The target is a DUF3107 domain-containing protein, and the chain used here may be just one domain of it. Its sequence is: MPSTTTIDIHVEDRQILDERLDAAVKDLQEAAMLTGTHGIIVTRNRPGSYTATLSEQVPFGMTREIIL

The binder is a nanobody of 125 residues, numbered sequentially along the chain rather than by an antibody scheme. It starts as: QVQLVESGGGSVQAGGSLRLSCAASGNVSILYLMGWFRQGPGKEREGVASIVLSSGRTYYTDSVKGRFTISQDNAKNTIYLQMNSLKPEDTAMYFCAGFDRGGWGPTNPGYGLYWGRGTQVTVSS

Modelled complex:
């Protein structure tokens, strides 16, 4: 099982944020293909602060957003 | 919608070779990542090999490195798995998978993941 892969994003500009989130999710999807056992959680910690991570709690092929 | 159809499965003796194909049809432009998974009798499905269609970058599970090669023919919307030096442990139903560009968040109800129906590979001692 690979180590947890987590990407933190801190950006105030909405267009840059969208680009960074899309890139992060694509990177995590590539990593998820290694096992096919993890989905992706995107957590909004606060405005402009997001965390994207691989998770066994989300089905492979899905990306779920959580707002704290 | 995307449909994935595998072919090339069959029976072979240990040490032999097989080449699997997976042809994608439908709205294929949405796919960016394709790969092969397998599931043996009474076992969980496991990843085998994958390829990023735009760059050609490949990934392999450790148990097949040096024996299996994934490749693509973008003109035919097809990926291949060349399986050499086959072992009885490689016996499984092999599934093609395709991952679309993948939205994030709850707006993609279809998971963004497509599966073929599978093709059987049987390797006898």
């Amino acid at each position: 099982m690979p180590s947890t892969t987590t990407i933190d994003i801190h950006v105030e500009d909405r267009q840059i944020l969208d680009e960074r989130l899309d890139a992060a999710v694509k990177d995590l999807q590539e990593a998820a293909m290694l096992t096919g056992t993890h989905g992706i959680i995107v957590t909004r910690n606060r405005p402009g602060s997001y965390t994207a991570t691989l998770s066994e709690q989300v089905p492979f092929g899905m990306t779920r957003e959580i707002i704290l | 919608q995307v449909q994935l159809v595998e072919s090339g499965g069959g029976s072979v003796q240990a040490g032999g070779s097989l080449r699997l194909s997976c042809a994608a049809s439908g709205n294929v432009s949405i796919l960016y990542l394709m790969g092969w998974f397998r599931q043996g009798p009474g076992k969980e499905r496991e990843g085998v090999a994958s390829i990023v269609l735009s760059s050609g970058r490949t990934y392999y599970t450790d148990s097949v490195k040096g024996r299996f090669t994934i490749s693509q023919d973008n003109a035919k919307n097809t990926i291949y798995l060349q399986m050499n030096s086959l072992k009885p442990e490689d016996t499984a139903m092999y599934f093609c998978a395709g991952f679309d560009r993948g939205g994030w968040g709850p707006t993609n109800p279809g998971y963004g993941l497509y599966w073929g129906r599978g093709t059987q590979v049987t390797v006898s001692s």

The site on the target includes a helical stretch from Asp18 to Thr35, the strand residues Val42, Thr63 and Glu65, and the loop residues Gly36, Phe60 and Gly61. All structures and binding changes here are computed, reflecting how a predictive model judges each variant's interface, and none is measured. Each mutant is built on the running best and compared with it. At first that is the starting design, which the model cannot place on the target with confidence.

The first mutant, S50D/W104M, puts a negative charge into the binder's CDR2 and trades the large indole of Trp104 in CDR3 for a flexible chain. Neither old residue has contacts we can trust. Once these substitutions are made, the binder is predicted to grip the target more loosely than the running best does. Its placement is still uncertain, so no contact explains the loss.

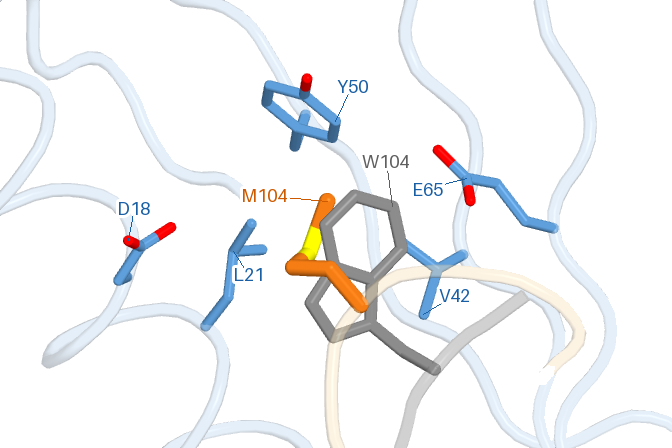
W104M near target Asp18, Leu21, Val42, Tyr50 and Glu65, with the old binder laid onto the new pose and, as in all close-ups, the old side chain gray, the new one orange and target residues blue. Only one of the repeated predictions is pictured each time, with dashes for its possible hydrogen bonds; the discussion ignores those that don't recur across predictions.

Y32I/D100E replaces a CDR1 tyrosine with a branched aliphatic residue and lengthens an acid in CDR3, again at positions without known partners. This variant should, by the model's estimate, bind less tightly than the running best. The pose remains unsettled, and the two substitutions cannot be judged separately.

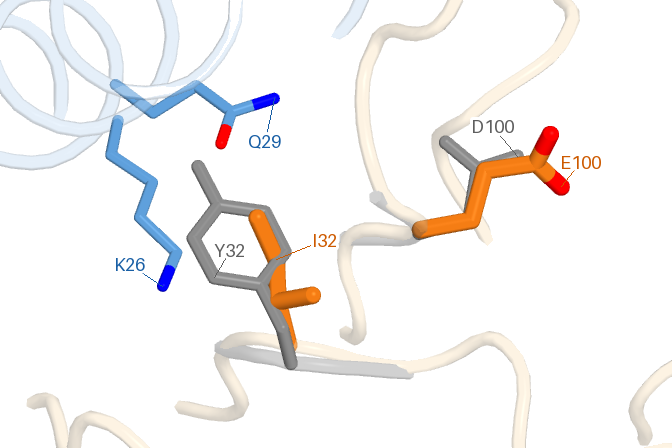
Y32I and D100E with target Lys26 and Gln29, the old binder laid onto the new pose.

F99S/Y111F removes the ring of binder Phe99 and the hydroxyl of Tyr111, two CDR3 residues whose contacts are undetermined. The variant is predicted to be roughly affinity-preserving, and it is not kept. A tie between two poorly placed designs is weak evidence that either group is dispensable.

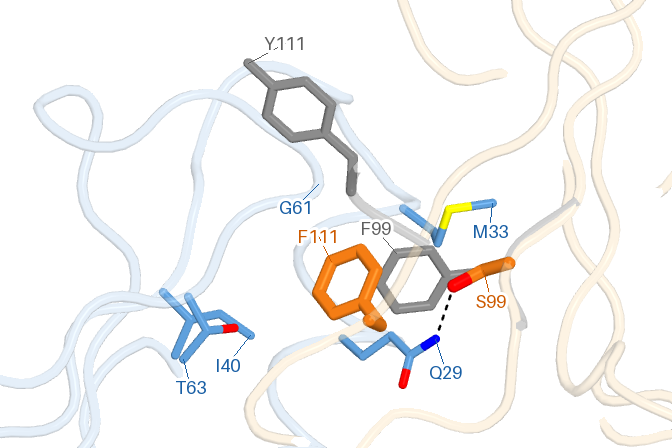
F99S and Y111F with target Gln29, Met33, Ile40, Gly61 and Thr63, the old binder laid onto the new pose.

L33Y/G102R enlarges two binder residues with no established contacts, a leucine in CDR1 and a glycine in CDR3. Binding is expected to decrease relative to the running best. No reliable pose emerges. Added bulk or reduced loop flexibility could be responsible.

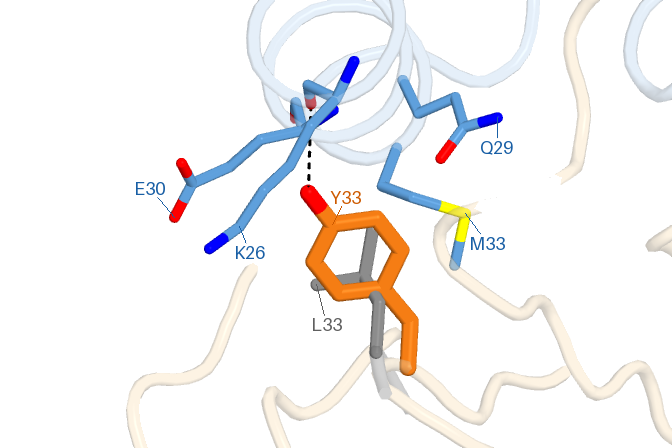
L33Y with target Lys26, Gln29, Glu30 and Met33.

G35L/R101Q adds a side chain at the end of CDR1 and removes a positive charge from CDR3, where the old residues likewise have no assigned partners. Predicted binding worsens, with the placement still in doubt. Position 35 usually lies against the nanobody's own core, so leucine might crowd it, but the pair does not isolate that effect.

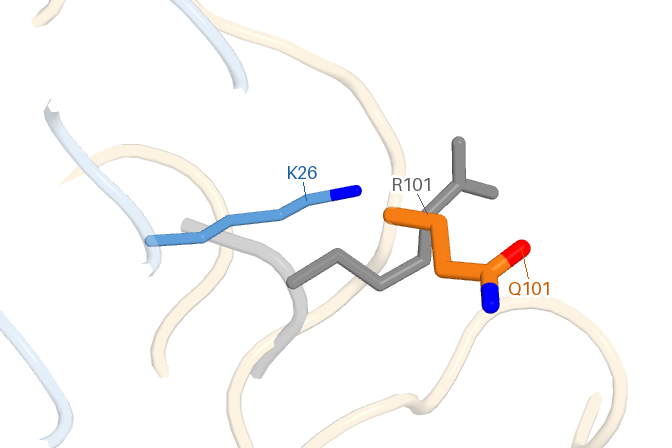
R101Q with target Lys26.

Y32F/M34K takes the hydroxyl from binder Tyr32 and puts a charge in place of Met34, two CDR1 residues whose relation to the target is unresolved. With both in place, the modelled grip is looser than that of the running best. There are no dependable new contacts. Residue 34 normally points into the fold, where lysine would be costly, though the missing hydroxyl may also matter.

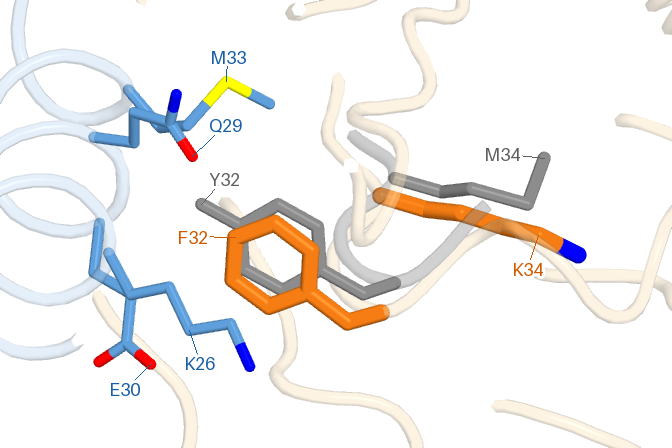
Y32F and M34K with target Lys26, Gln29, Glu30 and Met33.

L33I changes only the branching of binder Leu33, whose neighbours on the target are still uncertain. The variant is expected to bind about as well as the running best, which stays. It too lacks a firm pose. Similar size and hydrophobicity are a plausible reason for the tie.

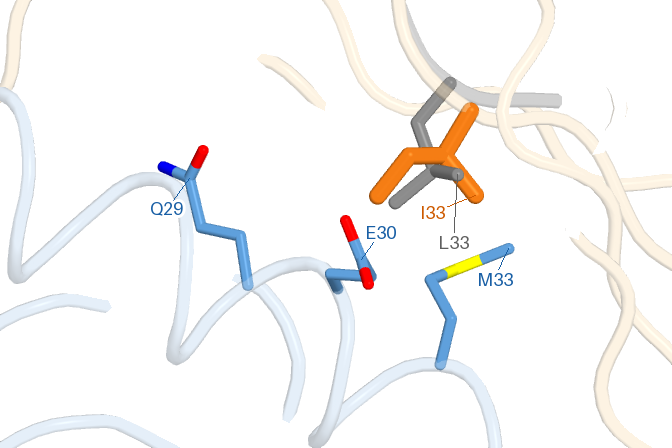
L33I with target Gln29, Glu30 and Met33.

Y32L removes both ring and hydroxyl from binder Tyr32, for which we have no trustworthy contacts. The prediction marks this variant as affinity-lowering, and its pose is also unresolved. Isoleucine, phenylalanine and leucine here have all appeared in weaker predicted binders, which hints at a role for the hydroxyl. Only leucine, however, is tested alone.

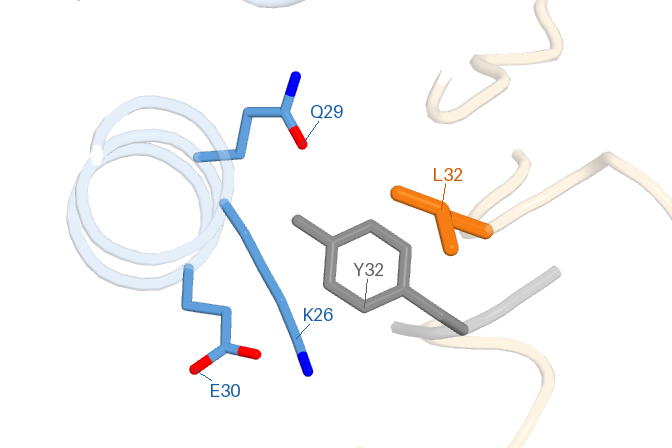
Y32L with target Lys26, Gln29 and Glu30.

L33Y now appears by itself, replacing the same unplaced CDR1 leucine with a phenol. Binding is predicted to fall relative to the running best. The model again settles on no pose, but we learn that tyrosine is unfavorable even without G102R. Since isoleucine is tolerated, position 33 seems to prefer a compact aliphatic side chain.

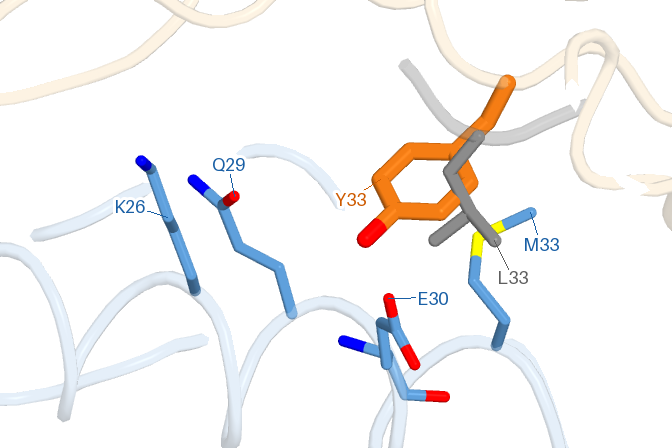
L33Y alone, with target Lys26, Gln29, Glu30 and Met33.

W104Y exchanges the CDR3 tryptophan, which has no defined partners, for a smaller aromatic residue with a hydroxyl at its tip. Predicted binding improves, and this mutant becomes the running best. For the first time the complex has a credible pose. Binder Tyr104 lies against target Leu21, Val25, Val42, Thr63 and Glu65, and forms a hydrogen bond with Glu65. The likely reason is a match of chemistry: the ring covers a hydrophobic patch between helix and strands, while the hydroxyl can reach the acid at its edge. Tryptophan has its donor in a different place, and the methionine tried earlier has neither ring nor hydroxyl.

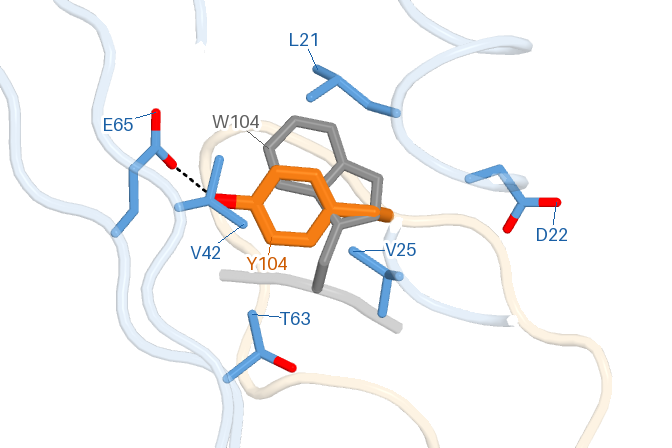
W104Y with target Leu21, Asp22, Val25, Val42, Thr63 and Glu65.

L33F/Y59W enlarges two residues whose contacts we can now read. Binder Leu33 rests on target Gln29, Glu30 and Met33, while Tyr59 in CDR2 touches Glu30 and Leu34 and hydrogen-bonds to Glu30. Once the substitutions are made, the binder is predicted to grip far more loosely than the running best does. The well-defined pose disappears. Larger rings may not fit against the helix, and tryptophan gives up the hydroxyl. The result agrees with L33Y, although either substitution could be to blame.

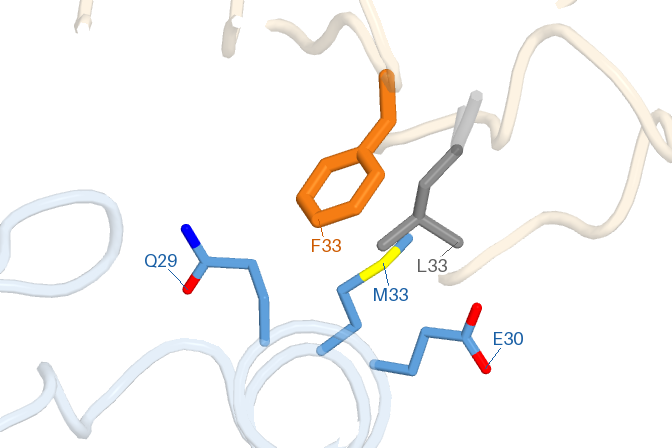
L33F with target Gln29, Glu30 and Met33.

S50W/G102Y puts aromatic rings at two small positions. Binder Ser50 sits against target Met33, and Gly102 only grazes Asp22. This variant should bind much less tightly than the running best, according to the model, which can no longer place it reliably. A residue as small as serine already reaches Met33, so there is probably little room for tryptophan. Tyrosine at 102 may add a problem of its own.

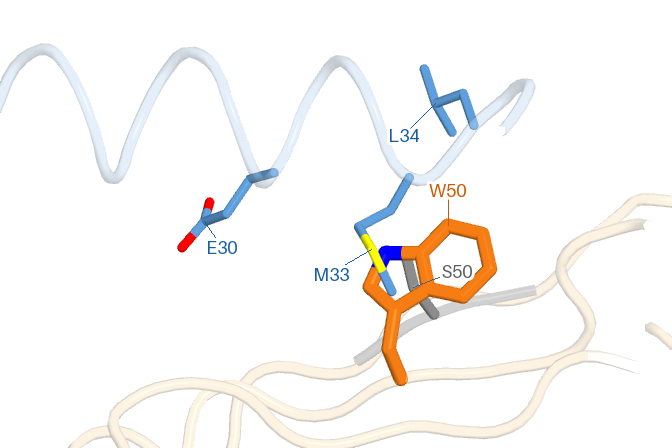
S50W with target Glu30, Met33 and Leu34.

D100G/G103P moves a glycine within CDR3 and introduces a proline. Binder Asp100 has no persistent contact with the target, and Gly103 just brushes Asp22. The variant is predicted to be affinity-enhancing and becomes the running best, so both substitutions join W104Y. Pro103 now rests on target Thr63, Gly100 still has no stable partner, and Tyr104 loses its contact with Val25. Proline may stiffen the loop next to Tyr104 while glycine allows a bend and removes an acid near an acid-bearing helix. We cannot divide the credit between them.

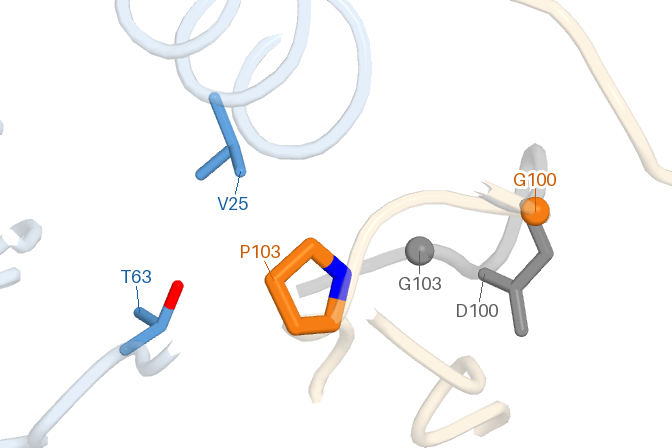
D100G and G103P with target Val25 and Thr63, the old binder laid onto the new pose.

F99L/R101N shrinks two CDR3 side chains and removes a charge. Binder Phe99 lies against target Gln29, Met33, Phe60 and Gly61, whereas Arg101 makes only glancing contact with Asp22. Binding is expected to stay about level with the running best, and the pair is not adopted. Leu99 keeps Gln29, Met33 and Phe60 but not Gly61, Asn101 skims Asp22 and Lys26, and binder Leu33 loses target Met33. Leucine appears able to do most of the ring's hydrophobic work.

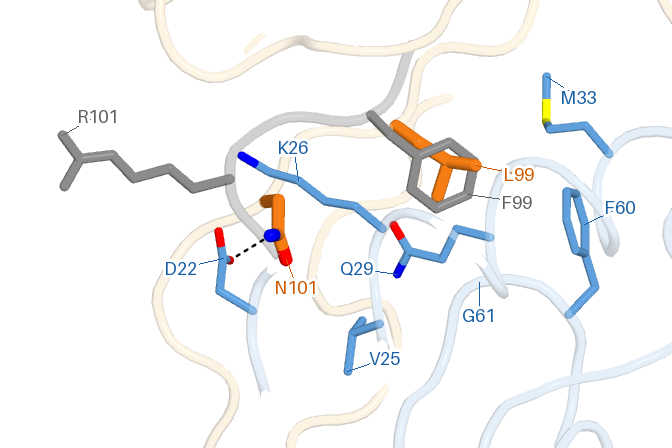
F99L and R101N with target Asp22, Val25, Lys26, Gln29, Met33, Phe60 and Gly61.

F99L/R101K starts from the same Phe99 and Arg101, with the same contacts, and keeps a positive charge at 101. Predicted binding improves greatly, and both substitutions pass into the running best. Leu99 meets target Gln29, Met33 and Gly61, while Lys101 only brushes Gln29. The gains appear elsewhere: binder Tyr32 packs against Glu30 and hydrogen-bonds to it, and the backbone of Gly100 forms a hydrogen bond with Gln29.

This mutant differs from the previous one only at 101, so lysine is favored over asparagine when Leu99 is present. Its own slight contact does not explain why. Perhaps a slender, positive side chain lets the loops settle closer to the helix.

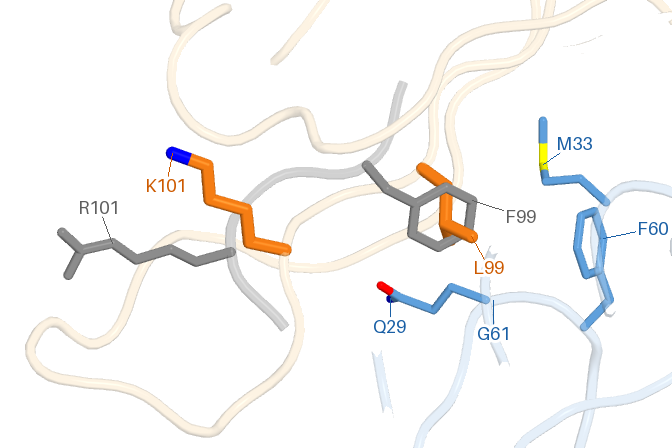
F99L and R101K with target Gln29, Met33, Phe60 and Gly61.

Y59R replaces the CDR2 tyrosine, which touches and hydrogen-bonds to target Glu30, with a cation. With this substitution, the predicted grip is far looser than that of the running best. Arg59 does form a salt bridge with Glu30 and also touches Leu34, and binder Gly47 gains a backbone-to-backbone hydrogen bond with Leu34. But Tyr32 loses both its packing and its hydrogen bond with Glu30, Leu99 loses Gly61, and binder Lys101 comes close to the like charge of target Lys26. Arginine seems to shift the binder, so that an attractive ion pair costs more than it supplies.

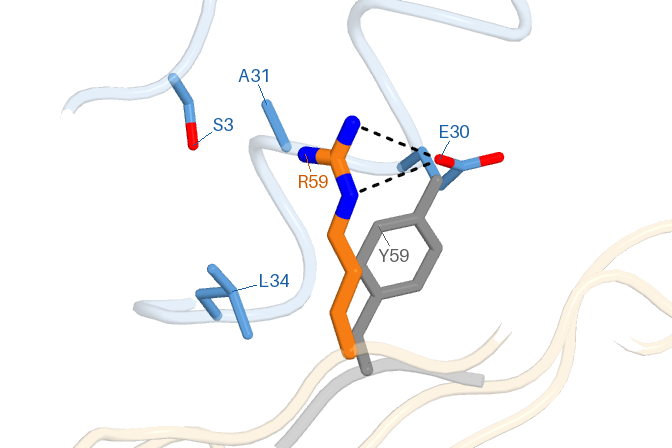
Y59R with target Ser3, Glu30, Ala31 and Leu34.

P106S/Y111E alters binder Pro106 and Tyr111, two CDR3 residues without lasting contact with the target. The variant should, in the prediction, bind far less tightly than the running best. Neither new residue makes a steady contact either. Leu99 picks up target Phe60, but Tyr32 lets go of Glu30 and Leu33 of Met33. The effect is presumably indirect: the proline, the aromatic ring or both may support the loop shape that seats the rest of the binder.

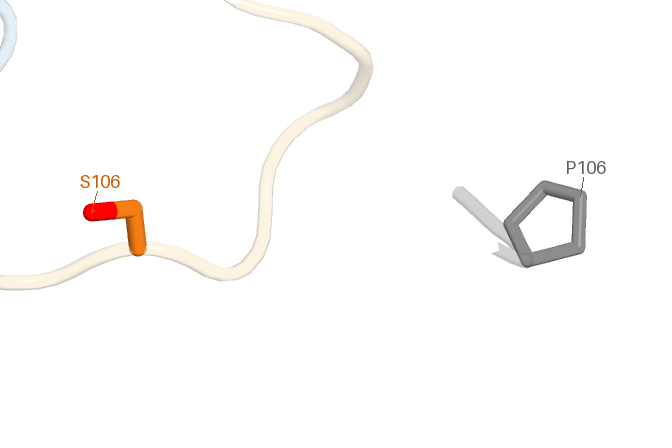
P106S, with the old binder laid onto the new pose and no target residue near enough to be drawn.

The best design overall is therefore F99L/D100G/R101K/G103P/W104Y, with every substitution in CDR3. It is predicted to bind far better than the start, and its interface is modelled with confidence. Its sequence is: QVQLVESGGGSVQAGGSLRLSCAASGNVSILYLMGWFRQGPGKEREGVASIVLSSGRTYYTDSVKGRFTISQDNAKNTIYLQMNSLKPEDTAMYFCAGLGKGPYGPTNPGYGLYWGRGTQVTVSS

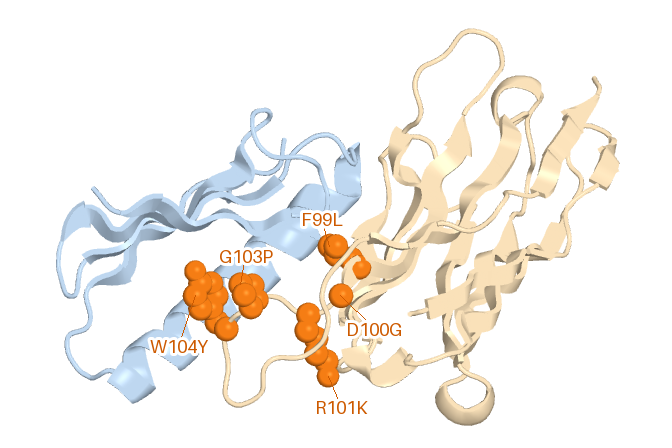
The whole final complex, with the target pale blue, the binder pale orange and the side chains that differ from the start as orange spheres.

For this target, the predictions favor a tyrosine at binder position 104, which in the final model covers target Leu21, Asp22, Val25 and Val42 and hydrogen-bonds to Glu65, with Pro103 beside it on Thr63. They also favor tyrosines at 32 and 59, both hydrogen-bonded to target Glu30. Tyr32 additionally touches Lys26, and Val52 adds packing on Glu30.

Around target Gln29 and Met33, the preference is for modest side chains: leucine at binder positions 33 and 99 and serine at 50. Gly100 offers its backbone to Gln29, and lysine is the favored neighbour at 101. Binder Phe37, Leu113 and Trp115 surround target Phe60 with hydrophobic surface, although no mutant tests them.

The predictions argue against an aromatic ring at 33, a purely hydrophobic residue at 32 and arginine at 59. On the less specific evidence of paired substitutions, they also disfavor bulk at 50 and 102, tryptophan at 59, and replacing Pro106 and Tyr111 together, even though those two make no steady contact with the target.